Antibody Fv variants against a Lachnospiraceae helix-turn-helix protein

The target is a helix-turn-helix protein from a Lachnospiraceae bacterium: MENITSNLRNVRTEKNISQLELSAKTGISVRCIKYYEALTRIPSLLNAYKLSETLETPITELFPYSDKTT

The starting Fv, with its heavy chain (HC) and light chain (LC) each numbered sequentially: VH: QVQLVQSGAEVKKPGASVKVSCKASGYTFTRYSISWVRQAPGQGLEWMGVIYRGGSTAYAQKLQGRVTMTTDTSTSTAYMELRSLRSDDTAVYYCARRDGLIMDVWGQGTTVTVSS VL: DIQMTQSPSSLSASVGDRVTITCRASEDINNYLSWYQQKPGKAPKLLIYAADKLETGVPSRFSGSGSGTDFTLTISSLQPEDFATYYCQQSYNKYTFGQGTKLEIK

Predicted starting complex, target first:
């Protein structure tokens, strides 16, 4: 758990996508997107896939395992 | 040891293109994304864009349409091509490995000079 | 875009001094702030991430603090190798660097 970090906000903003727009495209509430960006909640596997598909970015980029040597 | 080694200095005329290479060693290339940052003479650092794991990209808005970032996983090499060069593109160009939100390993830099 | 403003733009100090450099964001960036060191002719080197976390291999005389809009990098006892330019960088909304603070020998 503490070895996972969230890169979701960074990737979303680099691609110029608002939280509202991401919510509309994924069906995930803005509230949940905020939780996932802050990593106060970990997304379900299904929601991780929805985010990955919408952002065209692998789950491992969005929620990296934070071992510096891997 | 983790290392990024960039191609050598380039002198170009306005309107030309430049392609800078960035060869990675000492880590599993496909497990990290690569960001590109440039620095004009006497100026600060400017983020140009990123190529993510899996190959999708995001570019700084001012460079959109003029820049292409690619990778060759068989040679562990990232490339940045900047087209339609202008004199204000004169800068040192850096590649950097991204580990989440941070750029923890940087290449040595490639000087690109654009002069008429 | 989020603007990052550093203070001072340049600073003269002696070996052994305590040095403080500040960085202000144009909007709340939580703790999404990193500090980099750059020596002439060299690439930047990461020092601090997440506002206050020391990167591996960076001497403990470096420390970071702050959250929201106001951030500080402190060098507790300046060493000869610390004369460089320092940049803050936000990663809350894309990437934006401060204009830099040049630390020179007095």
């Amino acid at each position: 758990m503490e070895n996972i970090t969230s890169n979701l906000r960074n990737v979303r903003t680099e691609k110029n996508i608002s939280q509202l727009e991401l919510s509309a495209k994924t069906g995930i509430s803005v509230r949940c997107i905020k939780y996932y960006e802050a990593l106060t909640r970990i997304p379900s596997l299904l929601n991780a896939y929805k985010l990955s598909e919408t952002l065209e970015t692998p789950i491992t980029e969005l929620f990296p395992y934070s071992d510096k040597t891997t | 040891q983790v290392q990024l080694v960039q191609s050598g200095a380039e002198v170009k005329k306005p309107g030309a293109s430049v392609k800078v290479s960035c060869k990675a060693s000492g880590y599993t290339f496909t497990r990290y994304s690569i960001s590109w940052v440039r620095q004009a003479p006497g100026q600060g650092l400017e983020w140009m864009g990123v190529i993510y794991r899996g190959g999708s990209t995001a570019y700084a808005q001012k460079l959109q349409g003029r820049v292409t970032m690619t990778t060759d996983t068989s040679t562990s090499t990232a490339y940045m091509e900047l087209r339609s060069l202008r004199s204000d593109d004169t800068a040192v160009y850096y590649c950097a490995r991204r580990d989440g939100l941070i750029m923890d390993v940087w290449g040595q830099g490639t000087t690109v000079t654009v002069s008429s | 875009d989020i603007q990052m403003t550093q203070s001072p733009s340049s600073l003269s100090a002696s070996v052994g001094d305590r040095v403080t450099i500040t960085c202000r964001a144009s909007e709340d960036i939580n703790n999404y702030l990193s500090w980099y060191q750059q020596k002439p002719g060299k690439a930047p080197k990461l020092l601090i991430y997440a506002a206050d976390k020391l990167e591996t291999g960076v001497p403990s005389r470096f420390s970071g603090s702050g959250s929201g809009t106001d951030f500080t990098l402190t060098i507790s006892s300046l060493q000869p190798e610390d004369f460089a330019t320092y940049y803050c960088q936000q990663s809350y909304n894309k990437y934006t660097f401060g204009q830099g603070t040049k630390l020179e020998i007095k």

All structures and binding effects described here are computed, not measured.

With HC Y52D, predicted association with the target deteriorates. The replacement swaps an aromatic ring in CDR-H2 for a short carboxylate, but neither version docks reliably, so contacts cannot explain the difference. The starting design remains the parent.

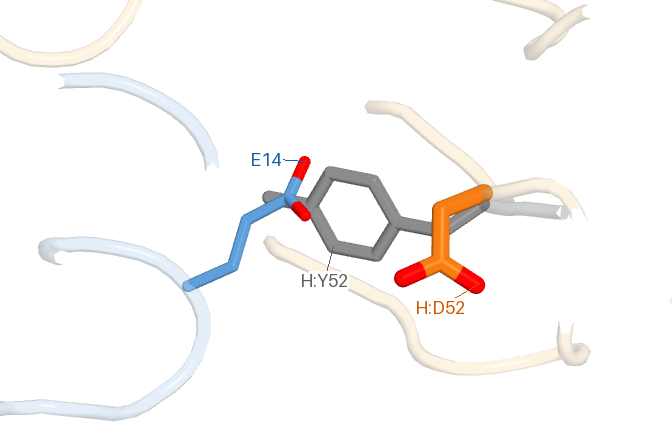
HC Y52D near target E14, with the old binder overlaid on the new pose, the old side chain gray, the new one orange and target residues blue. Only one of the repeated predictions is pictured each time, with dashes for its possible hydrogen bonds; the discussion ignores those that don't recur across predictions.

The variant combining HC R31S and G100Q with LC Y92F and K94G loses to the parent on predicted affinity. It removes two positive charges, from CDR-H1 and CDR-L3, but the binding mode is still unresolved and no single replacement can be blamed.

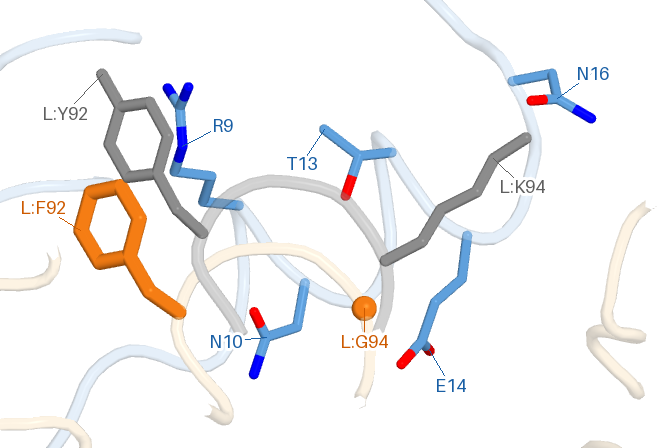
LC K94G and Y92F with target R9, N10, T13, E14 and N16.

For HC R53M with L101P, the computed verdict is improved binding. A defined pose now appears. In CDR-H2, M53 lies against target P58, T60 and E61, and its backbone hydrogen-bonds to E61; in CDR-H3, P101 only grazes target N7 and N10. A flexible, nonpolar methionine plausibly suits the proline ring and threonine methyl, although the two replacements are not tested separately. This variant becomes the parent.

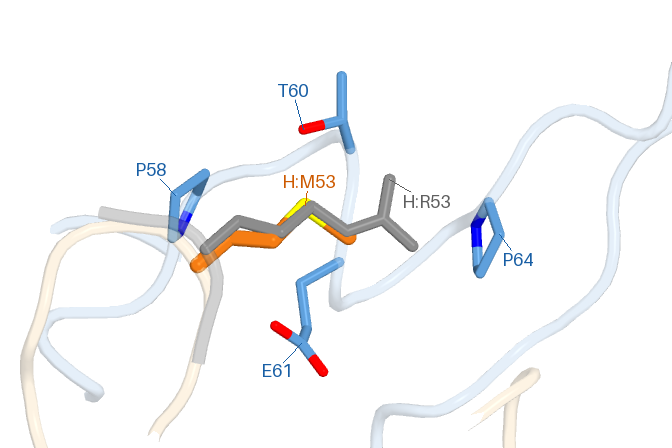
HC R53M with target P58, T60, E61 and P64.

Upon HC S56A, A58L and R98F with LC N93A, the complex is predicted to form far less readily, and the pose dissolves. In the parent, HC S56 hydrogen-bonds to target K15 and the backbone of E56, HC A58 fits against E14 and K15, and HC R98 forms a salt bridge with E14. LC N93 merely brushes target T13. Losing the hydroxyl and the charge could each be costly, as could crowding by leucine.

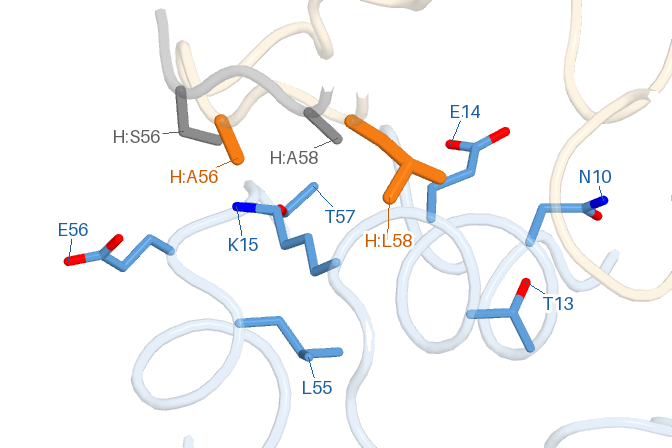
HC S56A and A58L overlaid on the parent's pose, around target E14, K15 and E56.

The HC R98K variant is expected to bind much less strongly. This lone replacement in CDR-H3 keeps the positive charge, yet the model can no longer place the Fv. I infer that the salt bridge to target E14 depends on arginine's reach and its flat guanidinium, which can donate hydrogen bonds in a geometry that lysine cannot reproduce.

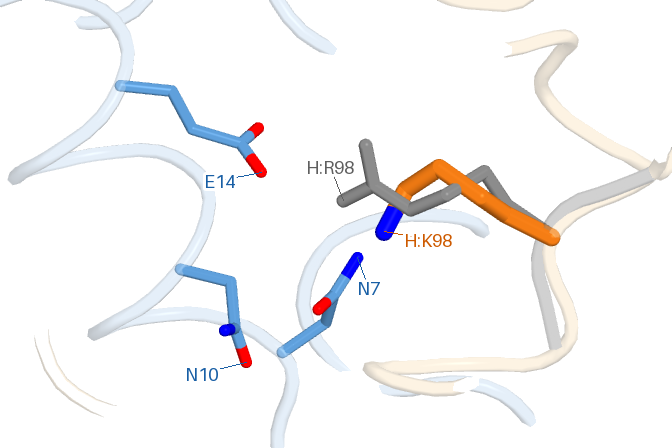
HC R98K overlaid on the parent's pose, with target N7, N10 and E14.

With HC Y52Q and P101L plus LC N93H and Y95D, modelled association deteriorates sharply, leaving no dependable pose. The parent's HC Y52 nestles among target V11, K15, T57 and E61 and hydrogen-bonds to E14, while LC Y95 also rests against E14. Glutamine gives up the broad ring, and aspartate would put like charges together. Either seems likelier to matter than the faint contacts of HC P101 and LC N93.

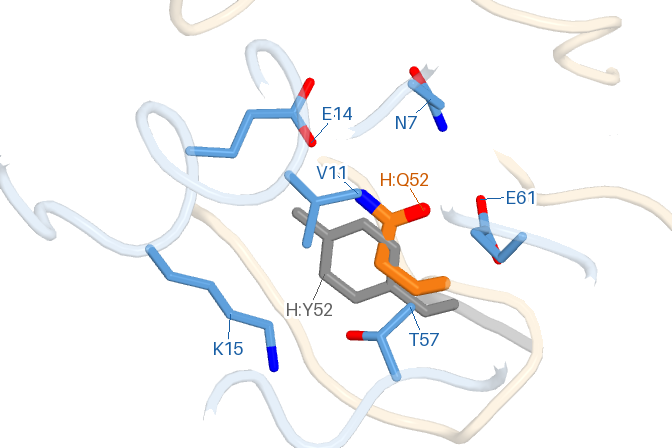
HC Y52Q overlaid on the parent's pose, around target V11, E14, K15, T57 and E61.

Against the parent, the variant with HC S33G, T57N and R98S and LC N93M loses heavily on predicted affinity. Its docking is uncertain. It removes the side chains serving two target glutamates, since HC S33 hydrogen-bonds to E61 and HC R98 pairs with E14. HC T57 and LC N93 only skim the target, so the lost polar pairings are the likelier cause.

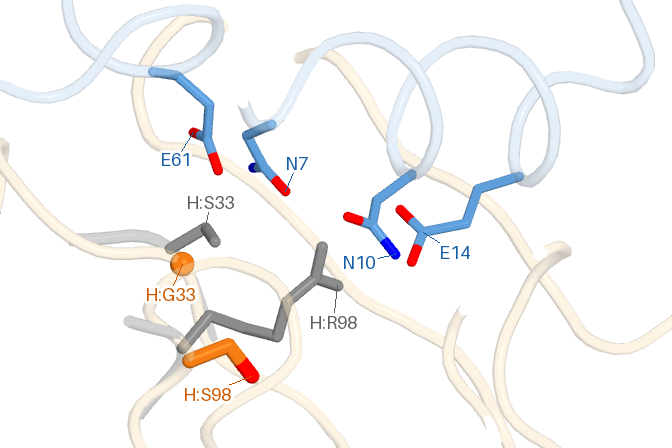
HC R98S and S33G overlaid on the parent's pose, with target N7, N10, E14 and E61.

For HC Y52W with LC Y95Q, computed binding is about steady. Tryptophan still covers target V11, K15 and E61, but touches E14 without a hydrogen bond and loses T57. LC Q95 gains a hydrogen bond to E14, perhaps compensating. HC M53 also loses target P58, and LC S91 its backbone bond to target N10. Another aromatic thus seems tolerable at HC 52, but the parent is retained.

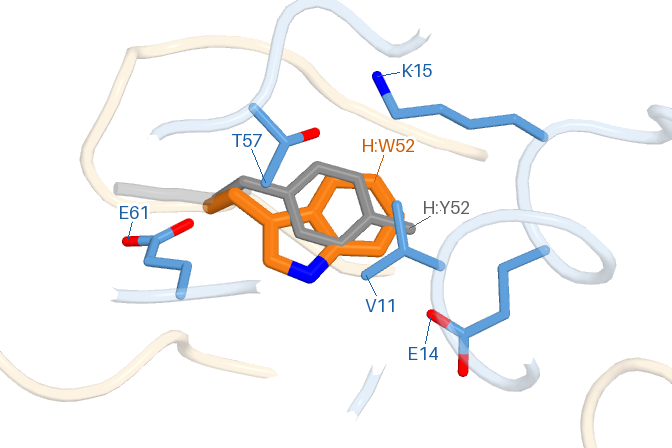
HC Y52W with target V11, E14, K15, T57 and E61.

Upon HC P101L with LC Y32R, S91T and Y92W, the modelled complex forms about as readily. HC L101 meets target N7. LC R32 trades tyrosine's contact with target R9 for a hydrogen bond to the S6 backbone, and LC W92 lies against R9 and E37. The backbone bonds from LC 91 to target N10 and LC 92 to R9 disappear, while LC N93 gains a hydrogen bond to T13. These and other shifts apparently cancel, and the parent stays.

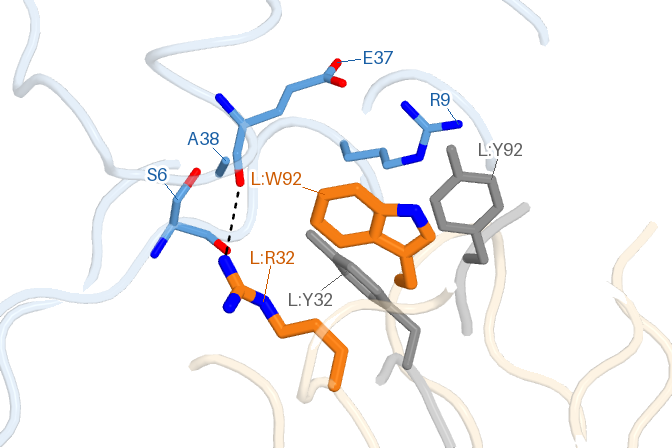
LC Y92W and Y32R with target S6, R9, E37 and A38.

The variant with HC M53Q and P101L and LC N30D and K94G is predicted to bind less strongly. No clear pose survives. Glutamine puts a polar amide where methionine covered target P58, and glycine removes the lysine that hydrogen-bonded to target N16 and, through its backbone, to T13. LC N30 had no lasting contact, and HC L101 has already appeared in a variant that tied, so suspicion falls on M53Q and K94G.

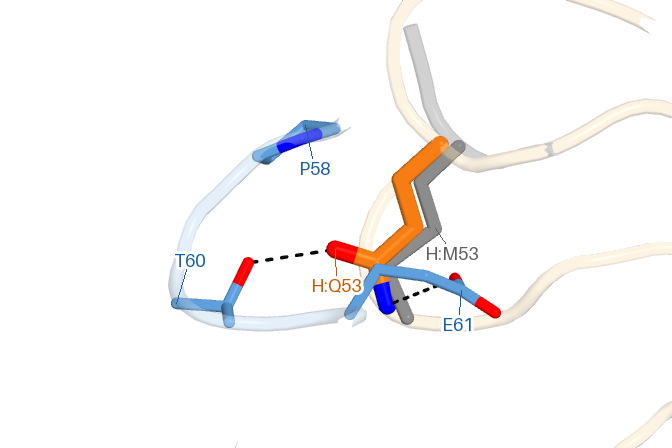
HC M53Q with target P58, T60 and E61.

With HC M53N and LC Y92D, predicted association deteriorates, and the placement becomes unreliable. Asparagine is shorter and more polar than the methionine spanning target P58, T60 and E61. Aspartate might look a natural partner for target R9, but the parent's LC Y92 engages it through packing and a backbone hydrogen bond, and charge may be a poor substitute for that surface.

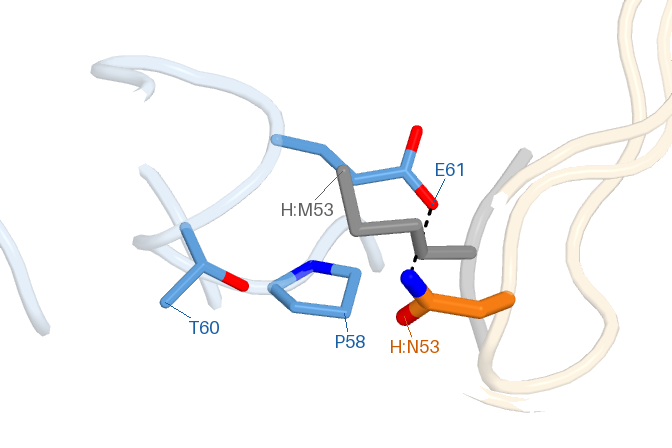
HC M53N with target P58, T60 and E61.

Against the parent, HC S33E loses by a wide margin on predicted affinity. This replacement in CDR-H1 is enough by itself to unsettle the pose. Serine hydrogen-bonds to target E61, whereas glutamate would bring a larger, negatively charged group up to that carboxylate, so repulsion and crowding are both plausible.

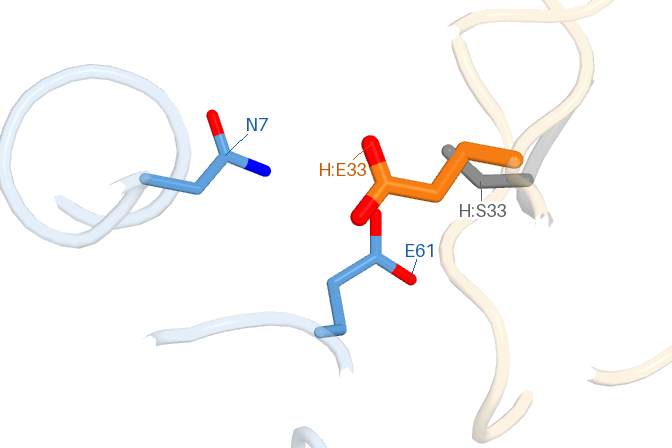
HC S33E overlaid on the parent's pose, with target N7 and E61.

For HC S33N, M53T, A58S and R98Q, the computed verdict is much worse binding. The Fv has no settled position. The replacements disturb both HC contacts at 33 and 53 with target E61, add polarity beside target E14 and K15, and remove the salt bridge. Since even lysine fared badly at HC 98, neutral glutamine could account for much of the loss.

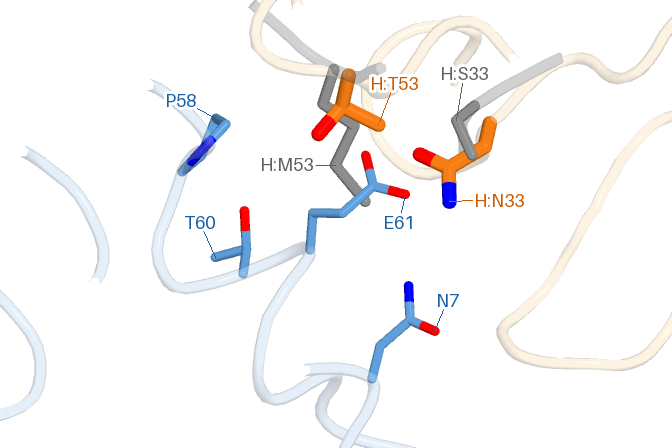
HC M53T and S33N overlaid on the parent's pose, with target N7, P58, T60 and E61.

Upon HC I34M, the complex is predicted to form more readily. Neither side chain makes a persistent target contact, so the contacts do not explain the gain. Methionine may adjust the packing beneath CDR-H1, next to S33, but that is conjecture. This variant becomes the parent.

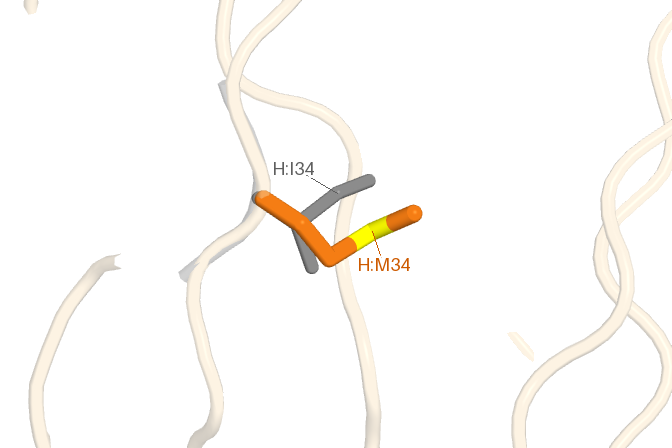
HC I34M, with no target residue close enough to draw.

The variant with HC G26L, V50T, Y52L and R98T is expected to bind far less strongly. Its pose is undetermined. Leucine cannot make the hydrogen bond from HC Y52 to target E14, nor threonine the salt bridge from HC R98, so that glutamate loses two partners. HC G26 has no regular target contact, and HC V50 only brushes E14.

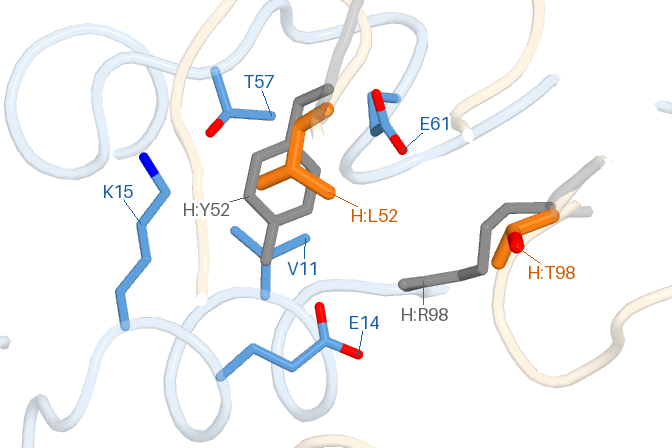
HC Y52L and R98T overlaid on the parent's pose, with target V11, E14, K15, T57 and E61.

With HC V50A and LC N31D, Y32I and Y95N, predicted association improves greatly. LC N95 keeps the hydrogen bond that tyrosine makes to target E14 in this parent, without the ring's packing, and HC A50 still grazes E14. Neither LC D31 nor I32 holds a target contact, so tyrosine's light touch on R9, N10 and E37 is gone, as is the backbone bond from LC S91 to N10. Smaller side chains may ease the fit around E14, but the contacts do not clearly explain the gain, and no replacement is isolated. This variant is kept.

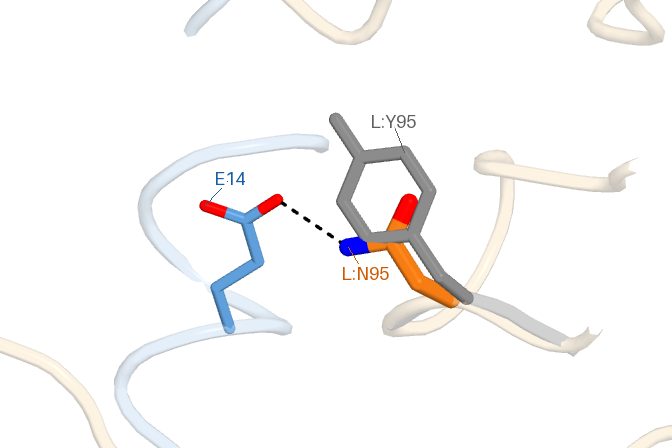
LC Y95N with target E14.

That last variant is the best overall, with a well-defined modelled interface and far better predicted binding than the start. It carries HC I34M, V50A, R53M and L101P and LC N31D, Y32I and Y95N.

Its sequence is: VH: QVQLVQSGAEVKKPGASVKVSCKASGYTFTRYSMSWVRQAPGQGLEWMGAIYMGGSTAYAQKLQGRVTMTTDTSTSTAYMELRSLRSDDTAVYYCARRDGPIMDVWGQGTTVTVSS VL: DIQMTQSPSSLSASVGDRVTITCRASEDINDILSWYQQKPGKAPKLLIYAADKLETGVPSRFSGSGSGTDFTLTISSLQPEDFATYYCQQSYNKNTFGQGTKLEIK

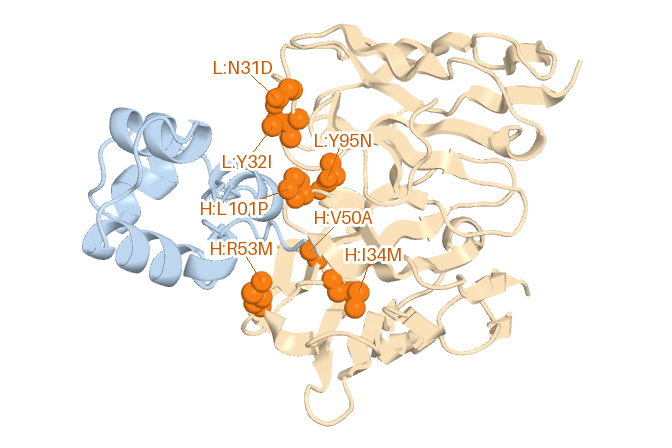
The final complex, with the target pale blue, the binder pale orange and side chains that differ from the start as orange spheres.

The predictions favor a binder organized around target E14, on the helix that also presents R9, N10, T13 and K15. They call for arginine at HC 98 to pair with E14 and hydrogen-bond to N10, an aromatic at HC 52 to cover V11, K15 and E61, and a hydrogen-bond donor to E14 at LC 95. The best design has small alanines nearby at HC 50 and 58.

Toward target E56 to E61, the favored residues are serines at HC 33 and 56 for hydrogen bonding and methionine at HC 53 for packing. In CDR-L3, an aromatic at LC 92 suits target R9, and LC K94 engages T13 and N16. The models argue most directly against lysine at HC 98 and glutamate at HC 33. With less certainty, because the replacements came in groups, they also disfavor polar residues at HC 53 and loss of the ring at HC 52.